The site on acyl-CoA thioester hydrolase from Negativicoccus succinicivorans is mostly beta strand, with acidic and basic side chains scattered among small nonpolar patches. An antibody Fv has to cover those patches while leaving the nearby polar groups with partners or access to water. Nothing here is measured: structures are predicted, and each outcome comes from comparing computed interfaces.

Target sequence: MFSYPVRVRFYHTDGMQVTHHANYILWFEAARVEFFRQAGIPLGDMMRDEIVFPILHVEVDYHHSSYYDDELEVHAKLIKLTRAQIVFAYEIVRPKDGTLIVTGKTKGTFTSVQTGKILRLPMKYYDRLRAMMEPGDSE

Starting Fv: VH: EVQLVQSGAEVKKPGASVKVSCKASGYTFTNSYIHWVRQAPGQGLEWIGGIYPNYGKAVYRRKFQGRVTMTADTSTSTVYMELSSLRSEDTAVYYCARQGFFGALDVWGQGTLVTVSS VL: DVQVTQSPSSLSASVGDRVTITCRSSQSLESSTGDNYLSWYLHKPGKAPQLLIYEGSKRASGVPDRFSGSGSGTDFTLTISSLQPEDFATYYCMQGGTPPFTFGQGTKVEIK

Structure prediction before any mutation:
Amino acid sequence: MFSYPVRVRFYHTDGMQVTHHANYILWFEAARVEFFRQAGIPLGDMMRDEIVFPILHVEVDYHHSSYYDDELEVHAKLIKLTRAQIVFAYEIVRPKDGTLIVTGKTKGTFTSVQTGKILRLPMKYYDRLRAMMEPGDSE
Amino acid sequence: EVQLVQSGAEVKKPGASVKVSCKASGYTFTNSYIHWVRQAPGQGLEWIGGIYPNYGKAVYRRKFQGRVTMTADTSTSTVYMELSSLRSEDTAVYYCARQGFFGALDVWGQGTLVTVSS
Amino acid sequence: DVQVTQSPSSLSASVGDRVTITCRSSQSLESSTGDNYLSWYLHKPGKAPQLLIYEGSKRASGVPDRFSGSGSGTDFTLTISSLQPEDFATYYCMQGGTPPFTFGQGTKVEIK
Repeated sequence: MFSYPVRVRFYHTDGMQVTHHANYILWFEAARVEFFRQAGIPLGDMMRDEIVFPILHVEVDYHHSSYYDDELEVHAKLIKLTRAQIVFAYEIVRPKDGTLIVTGKTKGTFTSVQTGKILRLPMKYYDRLRAMMEPGDSE
Repeated sequence: EVQLVQSGAEVKKPGASVKVSCKASGYTFTNSYIHWVRQAPGQGLEWIGGIYPNYGKAVYRRKFQGRVTMTADTSTSTVYMELSSLRSEDTAVYYCARQGFFGALDVWGQGTLVTVSS
Repeated sequence: DVQVTQSPSSLSASVGDRVTITCRSSQSLESSTGDNYLSWYLHKPGKAPQLLIYEGSKRASGVPDRFSGSGSGTDFTLTISSLQPEDFATYYCMQGGTPPFTFGQGTKVEIK
């Protein structure tokens, strides 16, 4: 299970000192990028191969509020992978009391910078990501 | 290979304390809760509490609040559970377990028998 | 606190039988994204518990496909489609959504 630490800063909050809901989606992205890096796929490598992975769908469930100066952990799990589709699940927890703050999922694809069309993820990247999955999550 | 390896069996008298260790390997120790679960003879599984090693923060079941302390040593990838003021009903096998996604306990230690007898 | 209750407390069965164990939660364990914070464990005396099913229905690594989980929200079922000799054990459900984490009382599956 991958984890990405976040401290809620004042600029993440609204005038009520509650974390603005959009920040959780940005933290999903941060965790996803670091997941790729730990899989041996820094974004620079994909950029050199002229591959981008746009997000097609986001789901978020807001269970509890978080507040200025909370310490959070963004957990990410790769739950579906094909050569054209990638799906992550996320859990954002507050470790001090075990509260599950937010859950979510993102669905993405892979496209060519040159053509703008969906491409099949090169096997070198597919194999690295596949190695990070649990058997129960695929097929 | 992810493993949790616990310290050996202990025999204690009522009123004493016991400290059980759980050493983790094969994963990033600081990124997951480690929980403690026990089973007394003839009884079911009972959750005691859990610790997030990176923050050293623990959550305890109310029944054990005040008698249990969980700590983590990130330099040795080891968590500890200390249970004080032991009673005969604390005789049990104590397990550590790692929390995975969706709240599941996906990796378990082999268990530590703690016997409390006069 | 969230309570989970198993049924039956015990059962007797023969090798090859279909076995069904139910677990009911006092509160919904389902997130709005459809993820269920319920898991099933197998436990034999002298051995560590073993995760069988996570997220209500997904098999853990190395678990045979005769084990299946179903249900959502408050009502969950573990099914063993064809009982094998190694399946005689005690089975537990657990909610892992909100501390304190809570186990069902267990279901002992015994040879008939």

Numbering is sequential along each chain. Residues marked heavy or light belong to the antibody, and all others to the target.

## Step 1: heavy 32 and 55

Heavy serine 32 to arginine replaces a residue that grazes Met1. Heavy tyrosine 55 to glutamine removes a ring lying against Glu71, Glu73 and Pro95, and a hydrogen bond to Glu73. The predicted effect on binding is strongly unfavorable. The variant cannot be placed reliably. Lost ring packing may contribute, but neither substitution is isolated.

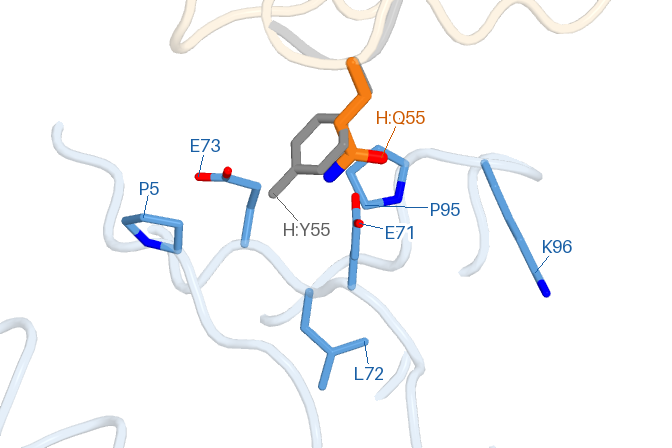
Heavy tyrosine 55 to glutamine, overlaid on the earlier pose near Glu71, Glu73 and Pro95, with the old side chain gray, the new orange and target residues blue. Dashes in these pictures mark polar contacts in a single prediction; only those that persist from model to model count as bonds in the text.

## Step 2: heavy 32 and light 58

Heavy serine 32 to valine accompanies light lysine 58 to glutamate. The serine brushes Met1, and the lysine brushes Gly136 and Asp137. The expectation is that the pair greatly weakens binding. No dependable pose emerges, and such faint original contacts do not explain the loss.

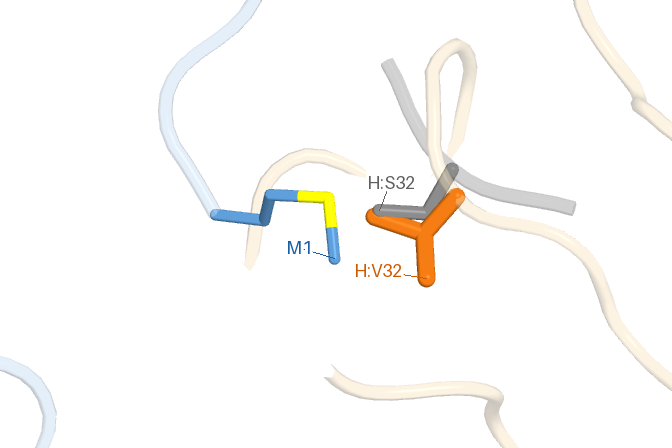
Heavy serine 32 to valine beside Met1.

## Step 3: heavy 33 and 52

Heavy tyrosine 33 to phenylalanine alters a residue hydrogen bonded to the backbone of Pro95 and Gly98. Heavy tyrosine 52 to arginine replaces one that bonds to Ser3 and His75 and rests on Glu73, His75 and Pro95. This sequence is modelled to bind far more loosely. Its placement is uncertain, plausibly because two sets of hydrogen bonds are disturbed together.

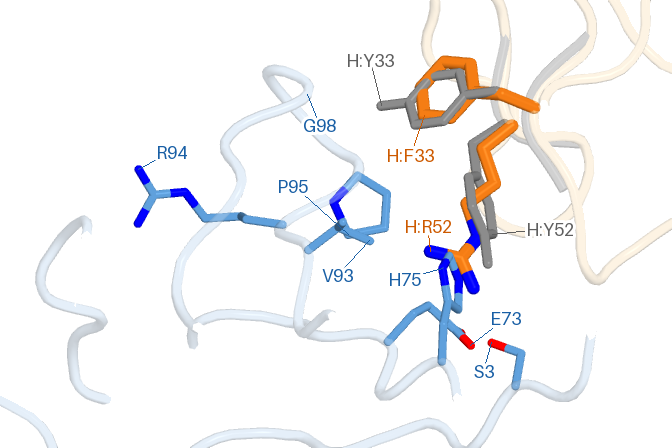
Heavy tyrosine 52 to arginine and tyrosine 33 to phenylalanine, overlaid on the earlier pose near Ser3, His75, Pro95 and Gly98.

## Step 4: heavy 33 and light 96

Heavy tyrosine 33 to phenylalanine again removes the hydroxyl facing Pro95 and Gly98, now with light glycine 96 to threonine, where there is no lasting target contact. The prediction classes the pair as strongly affinity-reducing. Without a reliable pose, either the missing hydroxyl or strain from replacing a loop glycine could be responsible. The starting design remains the running best.

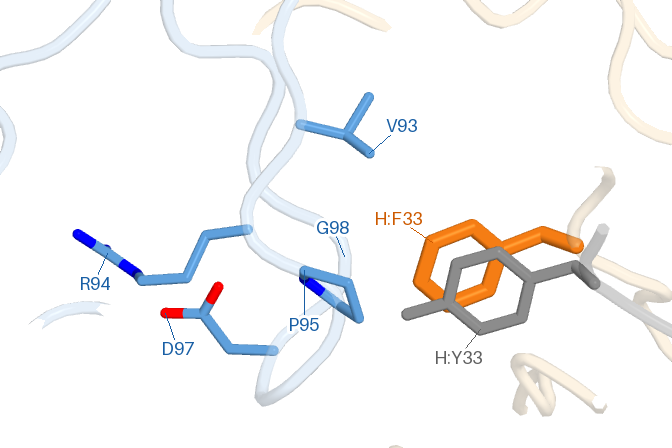
Heavy tyrosine 33 to phenylalanine near Val93, Pro95 and Gly98.

## Step 5: light 31

Light serine 31 to threonine adds a methyl group to a residue skimming Asp61, His63 and Thr103. Predicted binding improves greatly, and this becomes the running best. The threonine only brushes Asp61 and Thr103, while light Ser32 loses its packing against Asp61, so the contacts do not explain the gain. The branched side chain may steady the first light loop.

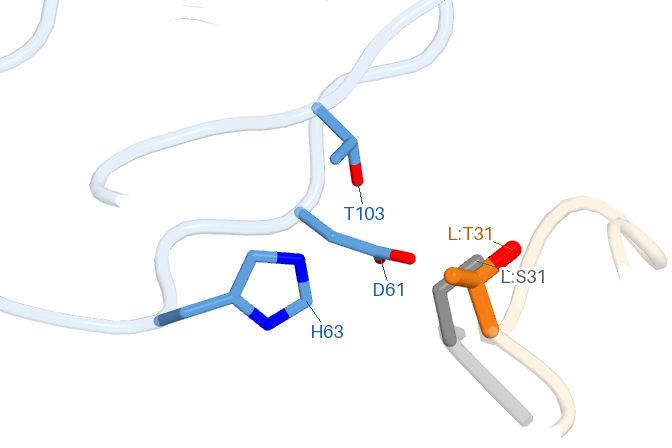
Light serine 31 to threonine near Asp61, His63 and Thr103.

## Step 6: heavy 57 and light 54

Heavy lysine 57 to methionine changes a residue resting on Lys96, and light tyrosine 54 to isoleucine removes a framework hydrogen bond to Asp137. The computed call on binding is neutral, and neither is kept. Methionine touches Pro95 and Lys96, heavy Asn54 gains a hydrogen bond to Glu73, and isoleucine makes no persistent contact. Gains and losses may cancel.

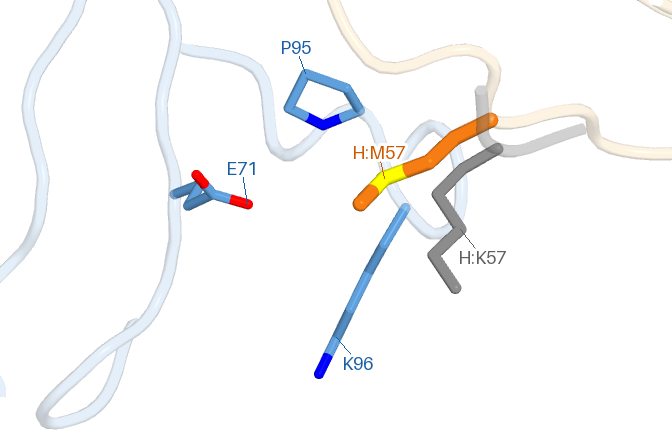
Heavy lysine 57 to methionine near Pro95 and Lys96.

## Step 7: heavy 58 and light 35

Heavy alanine 58 to valine enlarges a residue just touching Lys96, while light aspartate 35 to glutamate lengthens the salt bridge partner of Lys105. The pair is expected to weaken binding sharply and is dropped. No trustworthy pose results, leaving the cause unresolved.

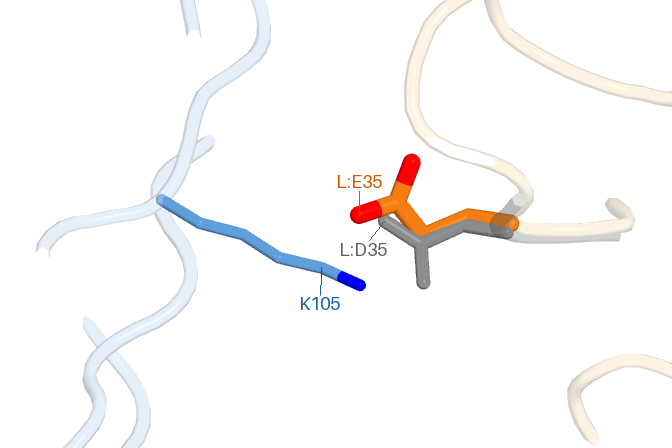
Light aspartate 35 to glutamate, overlaid on the earlier pose beside Lys105.

## Step 8: heavy 32 and light 33

Heavy serine 32 to tyrosine comes with light threonine 33 to isoleucine. The serine grazes Met1, and the threonine rests on Glu59. This sequence is predicted to bind more tightly and becomes the running best.

The tyrosine lies against Met1 and hydrogen bonds to its backbone, while isoleucine spans Glu59, Thr103 and Gly104. Either added surface could account for the gain. Elsewhere, heavy Tyr33 trades its backbone hydrogen bonds for packing against Val93 and Pro95, so those bonds appear dispensable here.

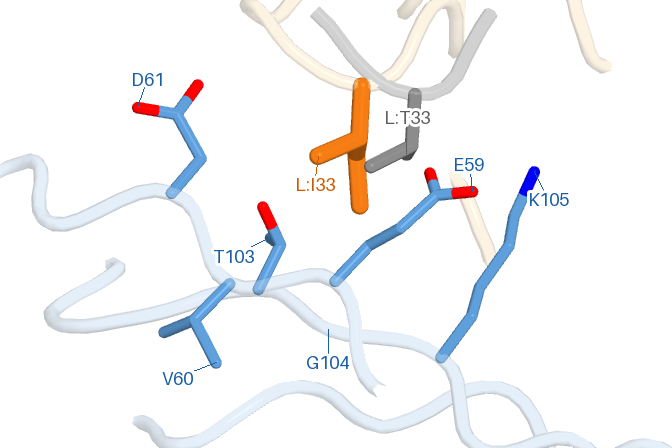
Light threonine 33 to isoleucine near Glu59, Thr103 and Gly104.

## Step 9: heavy 57 and 102

Heavy lysine 57 to alanine trims a side chain now only brushing Pro95 and Lys96. Heavy phenylalanine 102 to tryptophan enlarges a residue whose backbone bonds to Glu91. The computed classification is affinity-enhancing, and both carry forward. Tryptophan keeps that bond and reaches Lys77, while alanine sits against Lys96. The broader ring, less positive charge beside Lys96, or both may help.

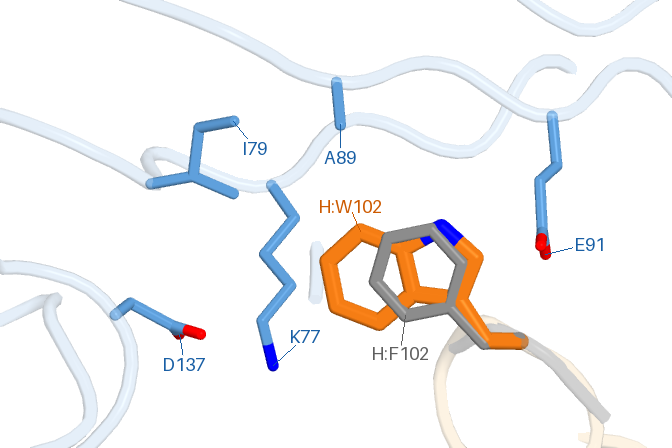
Heavy phenylalanine 102 to tryptophan near Lys77, Ile79 and Glu91.

## Step 10: light 33 and 35

Light isoleucine 33 to serine shrinks a residue covering Glu59, Val60, Asp61, Thr103 and Gly104. Light aspartate 35 to glutamate again extends the acid paired with Lys105. Modelled binding holds steady, and the running best stands. Serine hydrogen bonds to Glu59, and glutamate keeps the salt bridge while packing against Lys105, perhaps offsetting the lost coverage. Glutamate's tolerance here casts suspicion on the valine in step 7, although the backgrounds differ.

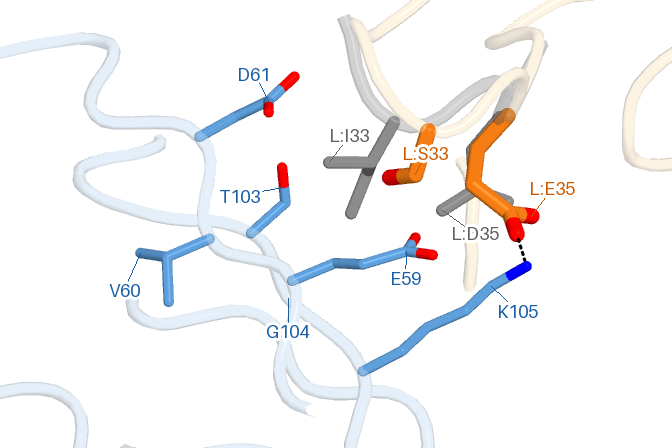
Light isoleucine 33 to serine and aspartate 35 to glutamate near Glu59 and Lys105.

## Step 11: heavy 32 and 52

Heavy tyrosine 32 to tryptophan and heavy tyrosine 52 to tryptophan replace rings that both pack and hydrogen bond, the first bonding to the Met1 backbone and the second to Ser3 and His75. The predicted verdict on binding is strongly unfavorable. Both tryptophans retain the packing partners but lose the hydrogen bonds, suggesting that extra ring area cannot replace a well-placed hydroxyl at one or both positions.

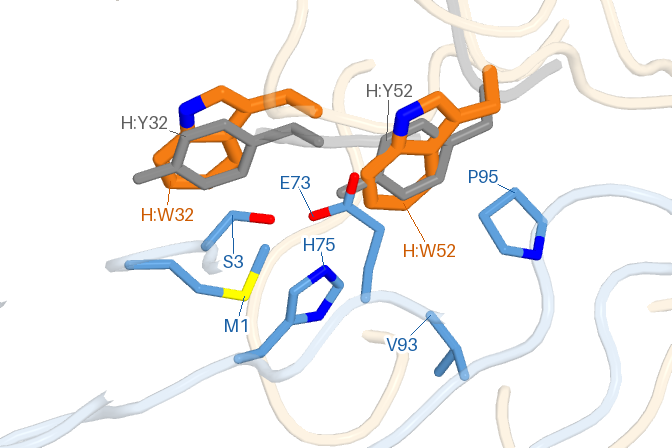
Heavy tyrosines 32 and 52 to tryptophan near Met1, Ser3 and His75.

## Step 12: heavy 101 and light 35

Heavy phenylalanine 101 to tyrosine adds a hydroxyl to a ring nestled among Met1, His75 to Lys77, and Ala89 to Glu91. Light aspartate 35 to tyrosine removes the charge facing Lys105. The expectation is weaker binding.

Heavy Tyr101 bonds to the backbone of Phe2 and Ala76 but leaves Ala89 to Glu91. Light Tyr35 touches Ala89, Thr103 and Lys105 and bonds to the Gly104 backbone. These additions apparently fail to repay the lost strand packing, the lost salt bridge, or both.

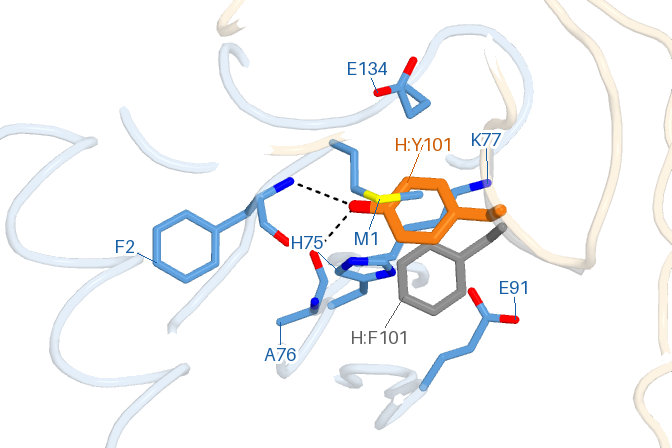
Heavy phenylalanine 101 to tyrosine near Phe2, His75, Ala76 and Glu91.

## Step 13: heavy 52 and light 32

Heavy tyrosine 52 to phenylalanine deletes the hydroxyl serving Ser3 and His75. Light serine 32 to arginine replaces a residue bonded to Asp61 through both backbone and side chain. This sequence is predicted to bind more loosely. Arginine keeps the backbone bond and forms a salt bridge with Asp61, while phenylalanine retains only Glu73 and Pro95. The missing hydroxyl is the likelier cost.

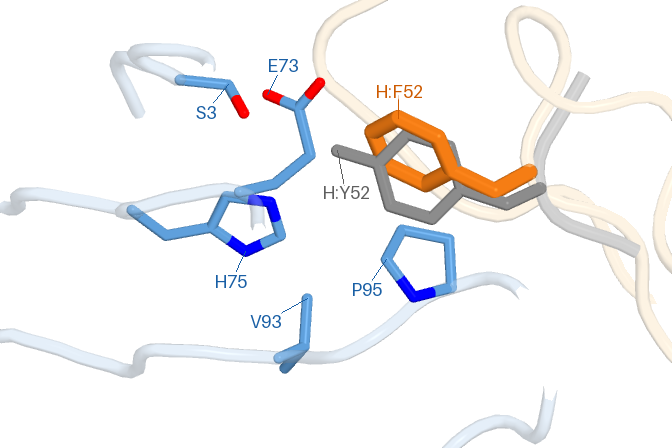
Heavy tyrosine 52 to phenylalanine near Ser3, Glu73, His75 and Pro95.

## Step 14: light 32 and 97

Light serine 32 to arginine, at the Asp61 contact, now accompanies light glycine 97 to leucine, where the glycine has no stable target partner. The pair is computed to be affinity-enhancing and joins the running best. Arginine keeps the backbone bond and lies against Asp61, here without a salt bridge. Leucine grazes Leu100, and heavy Trp102 gains Ile79. A closer overall fit is plausible, but neither substitution earns sole credit.

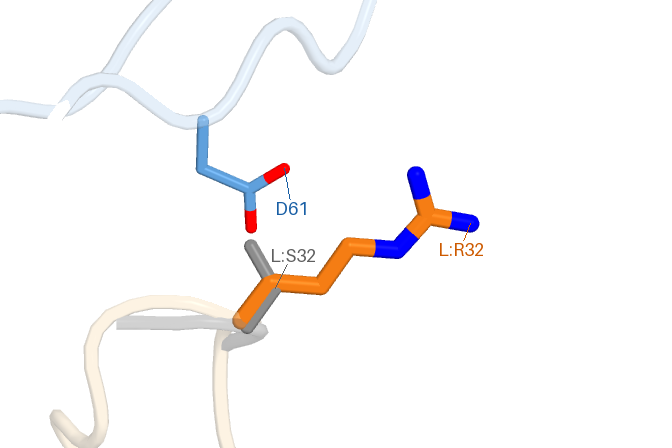
Light serine 32 to arginine beside Asp61.

## Step 15: heavy 106

Heavy aspartate 106 to tyrosine changes a residue with no consistent target contact in the running best. Predicted binding stays about level, and the substitution is not kept. The ring reaches Glu139, the target's terminal residue, where a probably mobile partner may offer little.

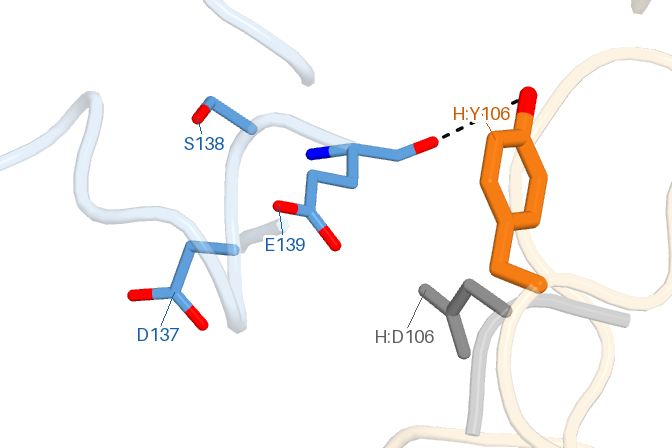
Heavy aspartate 106 to tyrosine near Asp137, Ser138 and Glu139.

## What the predictions favor

The best design is that of step 14, with a confidently modelled interface and far better predicted binding than the start. It carries heavy Tyr32, Ala57 and Trp102, and light Thr31, Arg32, Ile33 and Leu97.

Its sequence: VH: EVQLVQSGAEVKKPGASVKVSCKASGYTFTNYYIHWVRQAPGQGLEWIGGIYPNYGAAVYRRKFQGRVTMTADTSTSTVYMELSSLRSEDTAVYYCARQGFWGALDVWGQGTLVTVSS VL: DVQVTQSPSSLSASVGDRVTITCRSSQSLETRIGDNYLSWYLHKPGKAPQLLIYEGSKRASGVPDRFSGSGSGTDFTLTISSLQPEDFATYYCMQGLTPPFTFGQGTKVEIK

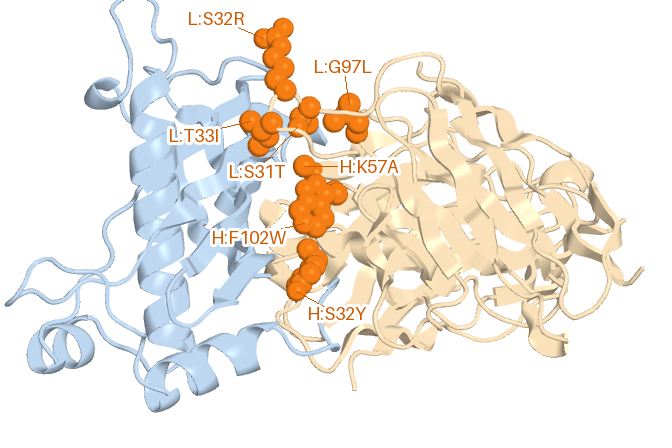
The whole final complex, with the target pale blue, the binder pale orange and side chains that differ from the start as orange spheres.

On the heavy chain, the predictions favor aromatic rings with hydroxyls in particular places. Heavy Tyr52 bonds to Ser3 and His75, heavy Tyr55 to Glu73, and heavy Tyr32 to the Met1 backbone. Heavy Phe101 spans two strands without a hydroxyl, heavy Trp102 covers Lys77 and Ile79, and a small neutral residue suffices at heavy 57.

On the light chain, they favor threonine at 31, the only isolated gain, with a backbone bond from 32 to Asp61, isoleucine at 33 across the strands, and an acid at 35 facing Lys105. Light Tyr37 bonds to Glu91 but remains untested.

The predictions discourage replacing heavy Tyr52 most consistently. They also caution against changing heavy Tyr33, Tyr55, Ala58 or Phe101, enlarging light Gly96, or removing the charge at light 35, although all these warnings rest on paired substitutions.